# A nanobody against a putative Fis-like DNA-binding protein

The surface covered by this nanobody lay mostly on the helices of a putative bacterial Fis-like DNA-binding protein. It comprised a hydrophobic patch bordered by charged side chains, a polar loop, and a stretch near the C-terminus.

Target sequence: MKDYIEKRLHDFIKRFKSSEGSNLYYALLREIEKPLLTMVLKETKGNQLEAAHILGLNRNTLRKKIKELNISLDNLK

Starting nanobody: QVQLVESGGGLVQTGDSLRLSCAASGRTDSIFFQGWFRQAPGKERELVAAITLFFDNTYYADFAKGRFTISRDNAKNMLYLRMSSLKPEDTAVYYCAAAKKYASPTKESEYNYWGQGTQVTVSS

The two are predicted to dock like this:
Amino acid sequence: MKDYIEKRLHDFIKRFKSSEGSNLYYALLREIEKPLLTMVLKETKGNQLEAAHILGLNRNTLRKKIKELNISLDNLK
Amino acid sequence: QVQLVESGGGLVQTGDSLRLSCAASGRTDSIFFQGWFRQAPGKERELVAAITLFFDNTYYADFAKGRFTISRDNAKNMLYLRMSSLKPEDTAVYYCAAAKKYASPTKESEYNYWGQGTQVTVSS
Repeated sequence: MKDYIEKRLHDFIKRFKSSEGSNLYYALLREIEKPLLTMVLKETKGNQLEAAHILGLNRNTLRKKIKELNISLDNLK
Repeated sequence: QVQLVESGGGLVQTGDSLRLSCAASGRTDSIFFQGWFRQAPGKERELVAAITLFFDNTYYADFAKGRFTISRDNAKNMLYLRMSSLKPEDTAVYYCAAAKKYASPTKESEYNYWGQGTQVTVSS
């Protein structure tokens, strides 16, 4: 797992070095957000109130992010 | 600086599956996300699916969910769209597109490079 993440980061950093002064930090945070929210929603079996609490987000913010990030709720148990 | 070439389009029957391919060449190290768009006659071009390059996060239009799968082969600089359970309303020109800055992958205006398109025709 660590080696996979390091390989992806290396490639991502190289792409930002090829571009004009991009927002690497914020771009990376946006990329991590989708799997993070998905995993927490899976852990809470789709309970969005509980997921929001764990994430430190209010319920409406979480609901908006679920829509914006195209997160599927169909396979949560 | 980036050339995109679609392939794999054609005439198929309702219910068939089809895989579109997009080969990227040139300055491909400048791409942050890619997507498939489609345009039916007399309609506006619309997002089908998008994929980001860091975690391969995927985004799908509502009509594509459950039927279409976007994927990427990083080593070959190839983007794919597997389409299953095709319907006549999926008939369109399908475009491969890529973006040179990190932004929202669902917004068409963020895409800088476009292929010429490949025709998909689904007969009833």

Residues are numbered sequentially along each chain, without an antibody numbering scheme. All structures and changes in binding described here were computed, not measured.

Initially, the binder's CDR1 lay against target Arg15, Phe16 and Ser19. CDR2 ran from target Arg8 and Phe12 past Glu31 to Lys34 and Asn70, while CDR3 met target Ala27, Arg30 and Glu31. Each trial made replacements in the binder and was compared with the reference, the best design up to that point.

## 1. Phe32Leu and Phe54Ile

Carrying Phe32Leu in CDR1 and Phe54Ile in CDR2, the binder was predicted to bind better than the starting design. Leu32 preserved the ring's contacts with target Arg15, Phe16 and Ser19, so aromaticity seemed unnecessary there. Ile54 retained only target Phe12 and Glu31, but the binder's Phe55 now reached target Arg8, and its Arg27 and Asp29 engaged target Ser18. The gain may have come from this resettling. The variant became the reference.

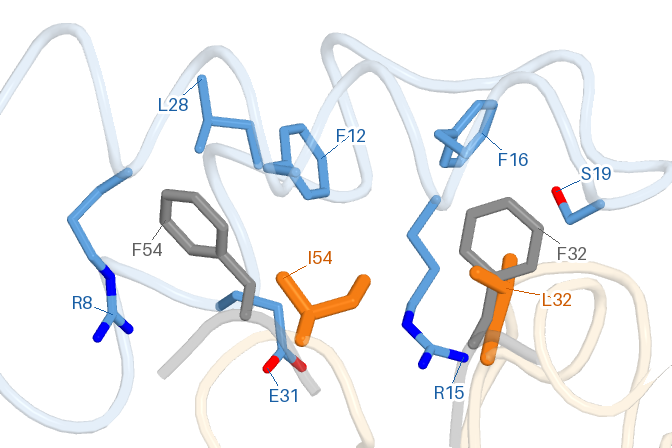
Phe54Ile and Phe32Leu near target Phe12, Arg15, Phe16 and Glu31, with old side chains gray, new ones orange and target residues blue. Each close-up shows one of several predicted models, with close polar atoms joined by dashes; the text follows the consensus of the predictions, so the two can differ.

## 2. Ser30Asn and Ile54Trp

Predicted binding under Ser30Asn in CDR1 and Ile54Trp was impaired. Asn30 lay closer against target Ser18 and Ser19, and the Trp54 backbone hydrogen-bonded to target Arg8, but the indole rested only on target Phe12. The binder's Phe55 lost target Arg8, and its Asn57 lost a hydrogen bond to target Glu31. Two adjacent large rings may have hindered each other. The reference was unchanged.

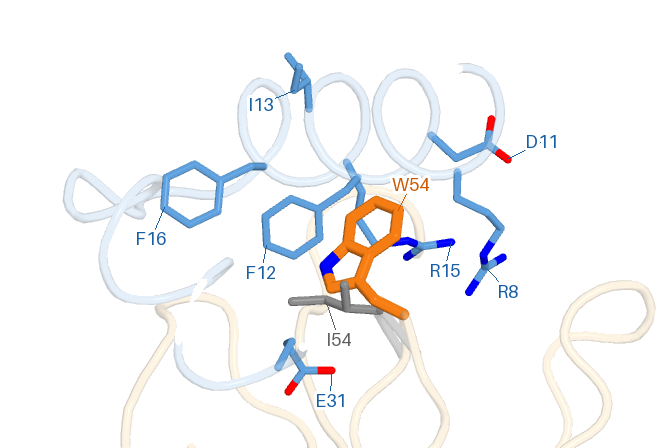
Ile54Trp with target Arg8, Phe12, Arg15 and Glu31.

## 3. Leu53Gln, Ile54Trp, Phe55Ala and Thr106Leu

According to the prediction, Leu53Gln, Ile54Trp and Phe55Ala in CDR2, with Thr106Leu in CDR3, made the binder better at holding the target. Trp54 now spread across target Arg8, Phe12, Leu28, Glu31 and Ile32, taking over the surface Phe55 had covered and adding hydrogen bonds to Arg8. Ala55 bonded to target Glu31 through its backbone. Gln53 stayed against target Arg15, and Leu106 grazed target Glu68.

The contrast with trial 2 suggested that tryptophan needed a small neighbor to fit the hydrophobic patch, although no replacement was isolated. All four were carried forward.

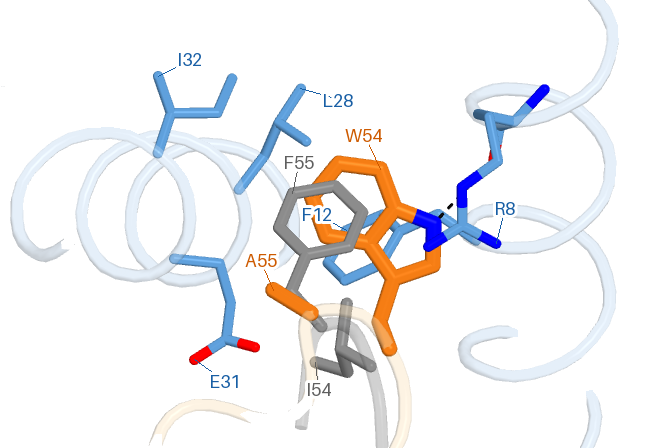
Ile54Trp and Phe55Ala with target Arg8, Phe12, Leu28, Glu31 and Ile32.

## 4. Ser30His, Leu32Phe, Thr52Asn and Tyr102Ile

For predicted binding, the combination of Ser30His, Leu32Phe, Thr52Asn (CDR2) and Tyr102Ile (CDR3) was very harmful. The variant could not be placed reliably on the target. In the reference, binder Thr52 and Tyr102 both hydrogen-bonded to target Glu31, so disturbing that carboxylate's partners was one possible cause. Phe32 had been accommodated in the starting design. The set was discarded.

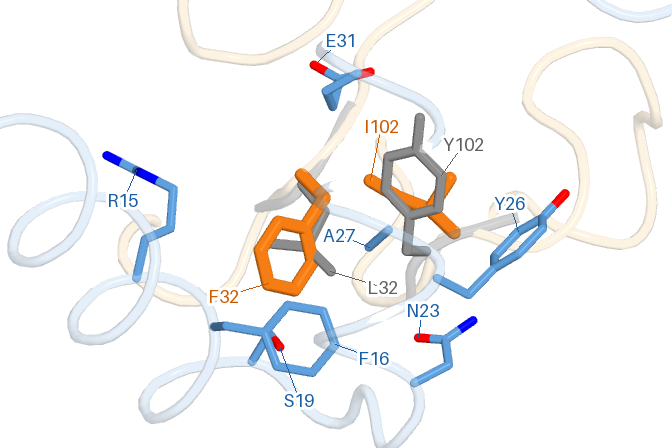
Tyr102Ile and Leu32Phe, laid onto the reference pose, near target Arg15, Phe16, Ala27 and Glu31.

## 5. Lys100Leu and Tyr102Phe

The CDR3 variant with Lys100Leu and Tyr102Phe was predicted to be about as effective a binder as the reference. Leu100 gave up the salt bridge to target Glu20 but kept the backbone pairing and extended it to target Gly21. Phe102, lacking the hydroxyl, lost the hydrogen bond to target Glu31, as well as contact with Phe16. New bonds from binder Arg27 to target Glu20 and binder Ser30 to target Ser18 may have compensated. Neither replacement was kept.

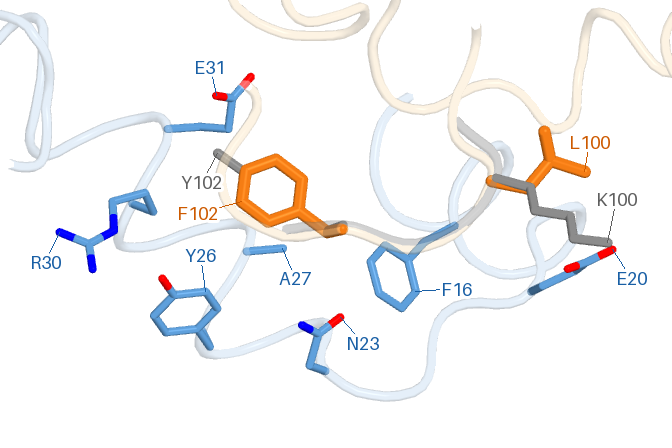
Tyr102Phe and Lys100Leu with target Phe16, Glu20, Arg30 and Glu31.

## 6. Ser30Asn, Tyr102Gly and Ala103Gly

Here Ser30Asn was examined with Tyr102Gly and Ala103Gly in CDR3. Predicted binding was enhanced. The tyrosine's broad contact with target Phe16, Tyr26, Ala27, Arg30 and Glu31 disappeared, and both glycines instead hydrogen-bonded to target Arg30 through their backbones. Their flexibility plausibly let the main chain approach more closely.

Asn30 bonded to the backbone of target Ser18. Binder Asn112 and Tyr113 gained hydrogen bonds to target Glu20 as Lys100 lost its salt bridge there. This design became the reference.

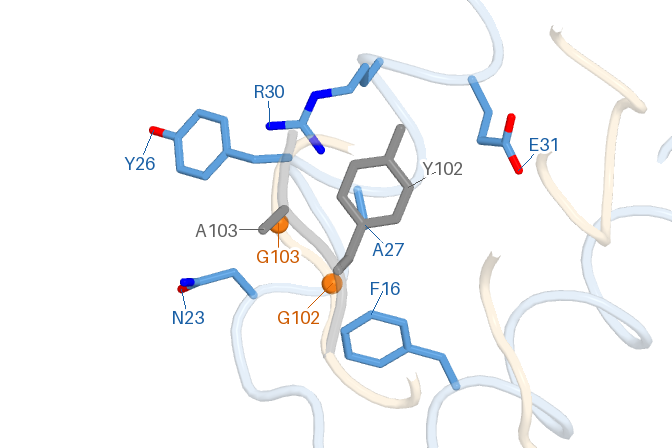
Tyr102Gly and Ala103Gly with target Asn23, Tyr26, Ala27, Arg30 and Glu31.

## 7. Leu32Val, Ser104Lys and Tyr113Arg

Carrying Leu32Val, plus Ser104Lys and Tyr113Arg in CDR3, the binder was predicted to bind far worse. Valine, apparently too short, lost target Arg15 and only brushed Phe16 and Ser19. Arg113 formed no salt bridge to replace the tyrosine's hydrogen bond with target Glu20, and Lys104 brought a positive charge near target Arg30. Binder Asn30 and Lys100 also each lost a hydrogen bond. The reference stood.

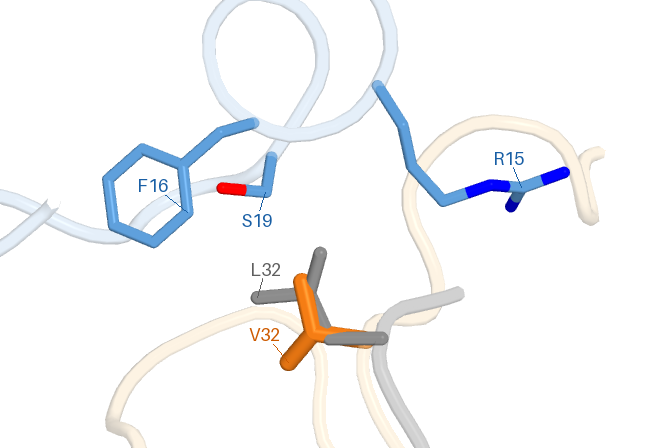
Leu32Val with target Arg15, Phe16 and Ser19.

## 8. Lys100Ser and Asn112Ser

Modelled binding under Lys100Ser and Asn112Ser was essentially preserved. Ser100 kept the backbone pairing with target Glu20 and Gly21 and added a hydrogen bond to Glu20. This may have offset the bonds that binder positions 112 and 113 lost to that glutamate, and the one Asn30 lost to target Ser18. The pair was not adopted.

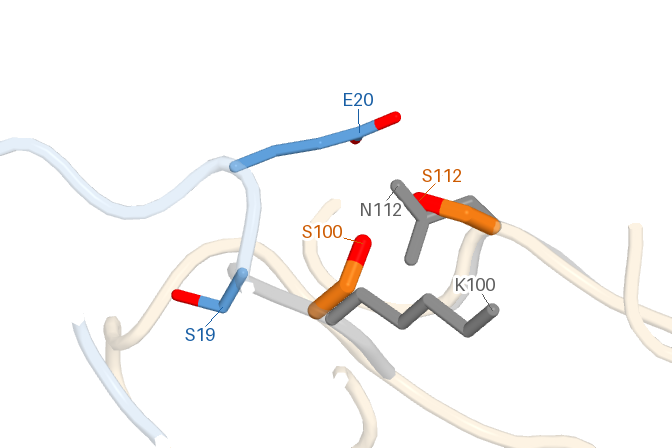
Lys100Ser and Asn112Ser with target Ser19 and Glu20.

## 9. Asp29Trp, Trp54Tyr, Thr58Asp and Lys100Gln

According to the prediction, Asp29Trp (CDR1), Trp54Tyr, Thr58Asp (CDR2) and Lys100Gln made the binder much worse at holding the target. No dependable arrangement of the complex emerged. Tyrosine might have covered the hydrophobic patch less fully than tryptophan, but the replacements at 29 and 58 could also have upset backbone bonds to target Arg15 and Lys34. None was retained.

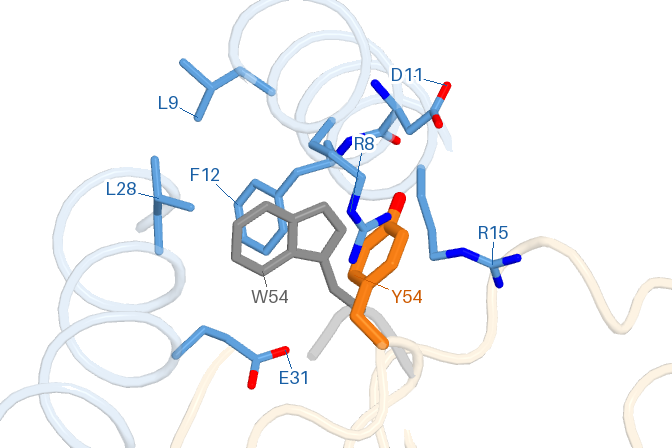
Trp54Tyr, laid onto the reference pose, near target Arg8, Phe12, Leu28 and Glu31.

## 10. Asp29Gly and Tyr59Glu

For computed binding, Asp29Gly with Tyr59Glu in CDR2 was severely harmful, and the binder's position became uncertain. Tyr59 had rested against target Lys34, Leu69 and Asn70, a largely nonpolar contact that a carboxylate would mimic poorly, even beside a lysine. Glycine may also have loosened CDR1 where it bonded to target Arg15. The reference remained.

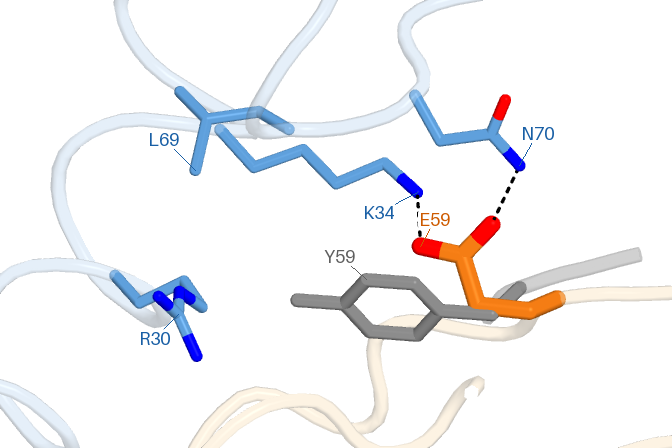
Tyr59Glu with target Lys34, Leu69 and Asn70.

## 11. Phe33Ala and Lys100Ser

The variant with Phe33Ala in CDR1 and Lys100Ser was a stronger predicted binder. Ser100 again added a hydrogen bond to target Glu20, whereas position 33 made no steady target contact before or after. Binder Arg27 bonded to target Ser18, Ala55 regained its bond to target Glu31, and Pro105 settled against target Arg30, while Asn30 and Tyr113 lost hydrogen bonds.

Because Ser100 had been part of a neutral pair in trial 8, removing the ring may have helped indirectly, though that earlier variant also lacked Asn112. Both replacements entered the reference.

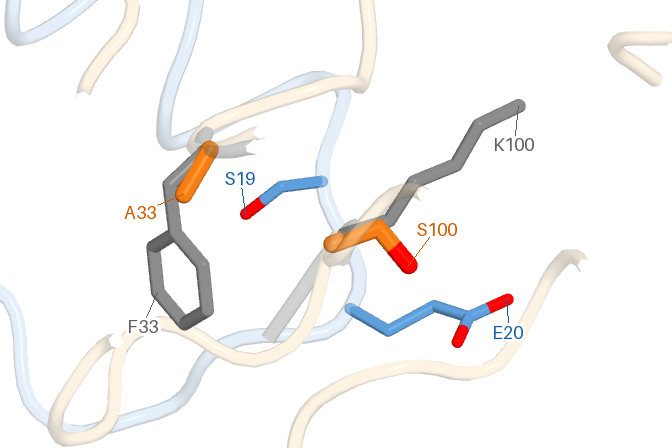
Lys100Ser and Phe33Ala, with target Ser19 and Glu20.

## 12. Leu32Lys and Tyr113Pro

Here Leu32Lys and Tyr113Pro were examined. Predicted binding was greatly diminished. Lys32 hydrogen-bonded to target Ser19 and the Arg15 backbone, but it put a charge beside Phe16 and the like-charged Arg15, probably at a cost those bonds could not repay. Pro113 lost a slight contact with target Glu20 and may have distorted the base of CDR3. Binder Arg27 and Asn30 also let go of target Ser18. Both replacements were dropped.

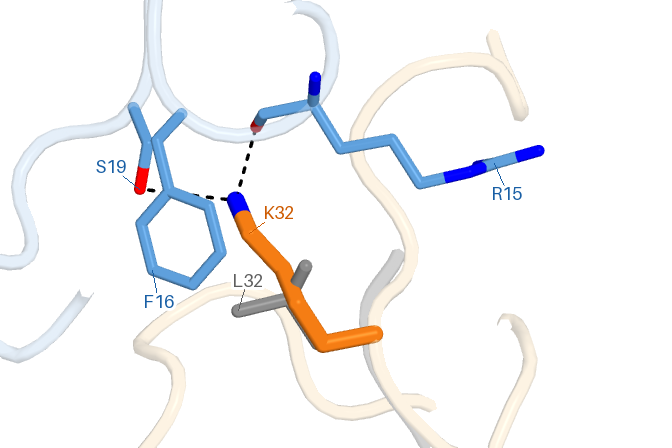
Leu32Lys with target Arg15, Phe16 and Ser19.

## 13. Trp54Ile and Tyr59Leu

Carrying Trp54Ile and Tyr59Leu, the binder was expected to bind far worse than the reference. The Ile54 side chain reached only target Phe12, abandoning Leu28, Glu31 and Ile32, and Leu59 kept only target Asn70. Isoleucine had served in trial 1, but Phe55 then covered the rest of the patch, which Ala55 presumably could not do. The reference was kept.

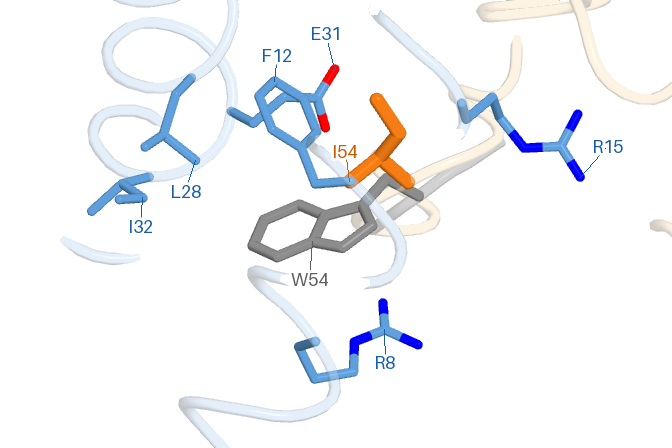
Trp54Ile with target Arg8, Phe12, Leu28, Glu31 and Ile32.

## 14. Leu32Asn, Tyr59Met, Gly103Arg and Pro105Leu

Predicted binding under Leu32Asn, Tyr59Met, Gly103Arg and Pro105Leu was badly impaired, with no trustworthy placement of the binder. Gly103 and Pro105 of CDR3 had both contacted target Arg30, which might repel an incoming arginine. The nonpolar contact at binder position 32 and the ring at 59 were altered too, so the cause was unresolved. The variant was set aside.

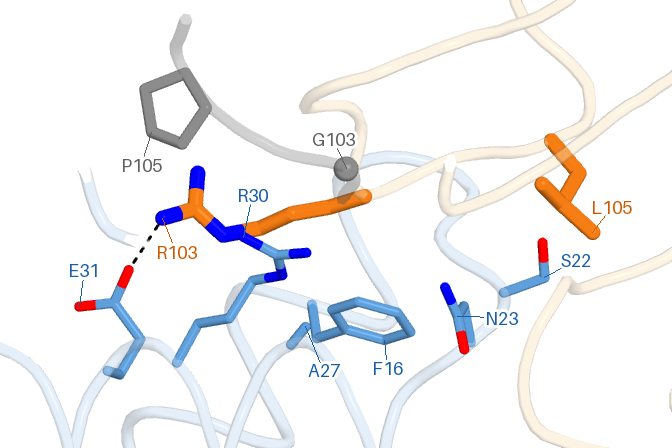
Gly103Arg and Pro105Leu with target Asn23, Ala27, Arg30 and Glu31.

## 15. Asp29Thr and Thr58Trp

According to the prediction, Asp29Thr and Thr58Trp made the binder far worse at holding the target, and its docking was unresolved. Asp29 had only skimmed target Arg15 and Ser18, and Thr58 had bonded to target Lys34 through its backbone. These contacts did not explain so large a loss, and a change in loop shape was possible. The reference stayed.

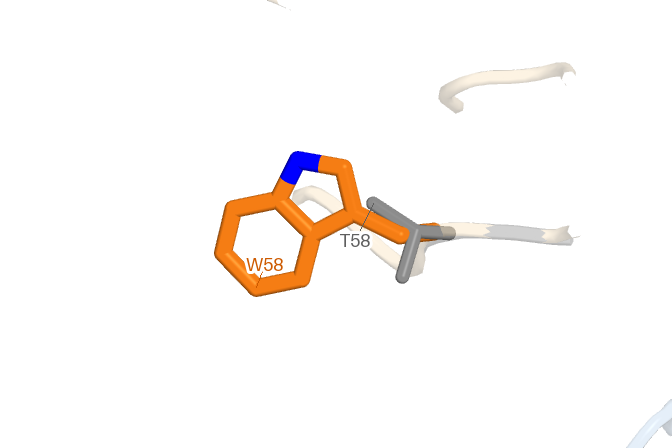
Thr58Trp, with no target residue close enough to be drawn.

## 16. Asp29Leu, Thr52Pro, Asn57His and Gly103Asn

For modelled binding, Asp29Leu, Thr52Pro, Asn57His and Gly103Asn were together very harmful. No credible bound structure was obtained. In the reference, Thr52 and Asn57 of CDR2 both hydrogen-bonded to target Glu31. Proline cannot donate such a bond, and histidine has a different geometry, so this network may have failed, although the other replacements could have contributed. None was carried forward.

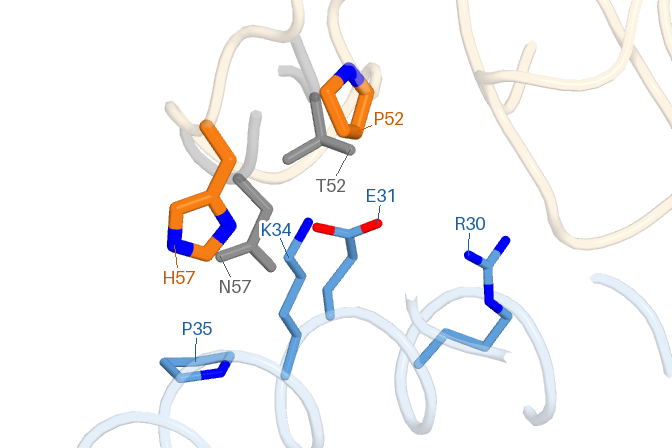
Asn57His and Thr52Pro with target Arg30, Glu31, Lys34 and Pro35.

## 17. Asn57Tyr and Pro105Ala

The variant with Asn57Tyr and Pro105Ala was a much weaker predicted binder and could not be positioned with confidence. The compact Asn57 amide had engaged both the backbone and side chain of target Glu31, which tyrosine was unlikely to reproduce. Alanine also removed the proline's rigidity and the ring that had met target Arg30. The reference was unchanged.

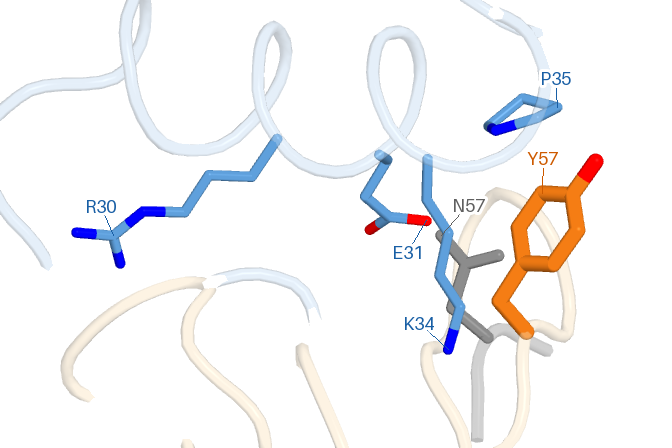
Asn57Tyr with target Arg30, Glu31, Lys34 and Pro35.

## What the target asked of a binder

The best design was that of trial 11, predicted to bind far better than the start and with a confidently modelled interface. It carried Ser30Asn, Phe32Leu, Phe33Ala, Leu53Gln, Phe54Trp, Phe55Ala, Lys100Ser, Tyr102Gly, Ala103Gly and Thr106Leu.

Final nanobody: QVQLVESGGGLVQTGDSLRLSCAASGRTDNILAQGWFRQAPGKERELVAAITQWADNTYYADFAKGRFTISRDNAKNMLYLRMSSLKPEDTAVYYCAAASKGGSPLKESEYNYWGQGTQVTVSS

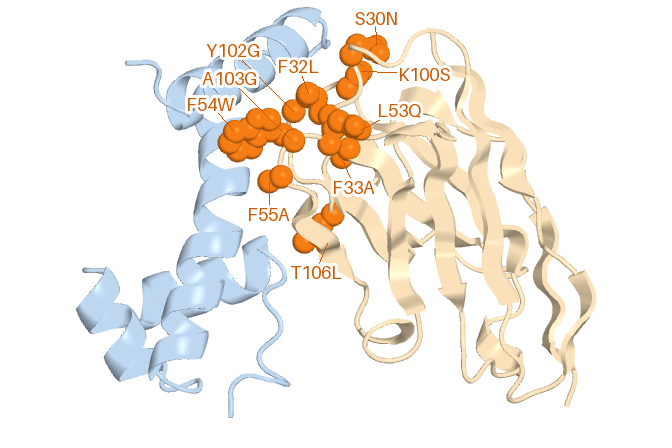
The final complex, with the target pale blue, the binder pale orange and side chains that differ from the start as orange spheres.

The predictions favored tryptophan at binder position 54, with a small neighbor at 55, to cover target Phe12, Leu28 and Ile32. They favored leucine at 32 against target Arg15 and Phe16, and tyrosine at 59 against target Lys34 and Leu69. Target Glu31 was well served by the compact hydrogen-bonding side chains of binder Thr52 and Asn57. In CDR3, the preferred design met target Glu20 with Ser100 and Asn112, and target Arg30 with the backbones of Gly102 and Gly103 and the ring of Pro105.

Because replacements came in groups, the cautions apply to combinations. The predictions disfavored variants with a short, polar or charged residue at binder position 32, tryptophan at 54 beside Phe55, no large ring at either 54 or 55, or replacements of Asp29, Thr52, Asn57, Thr58 or Tyr59. Variants that added positive side chains near target Arg15 or Arg30 also had much weaker predicted binding.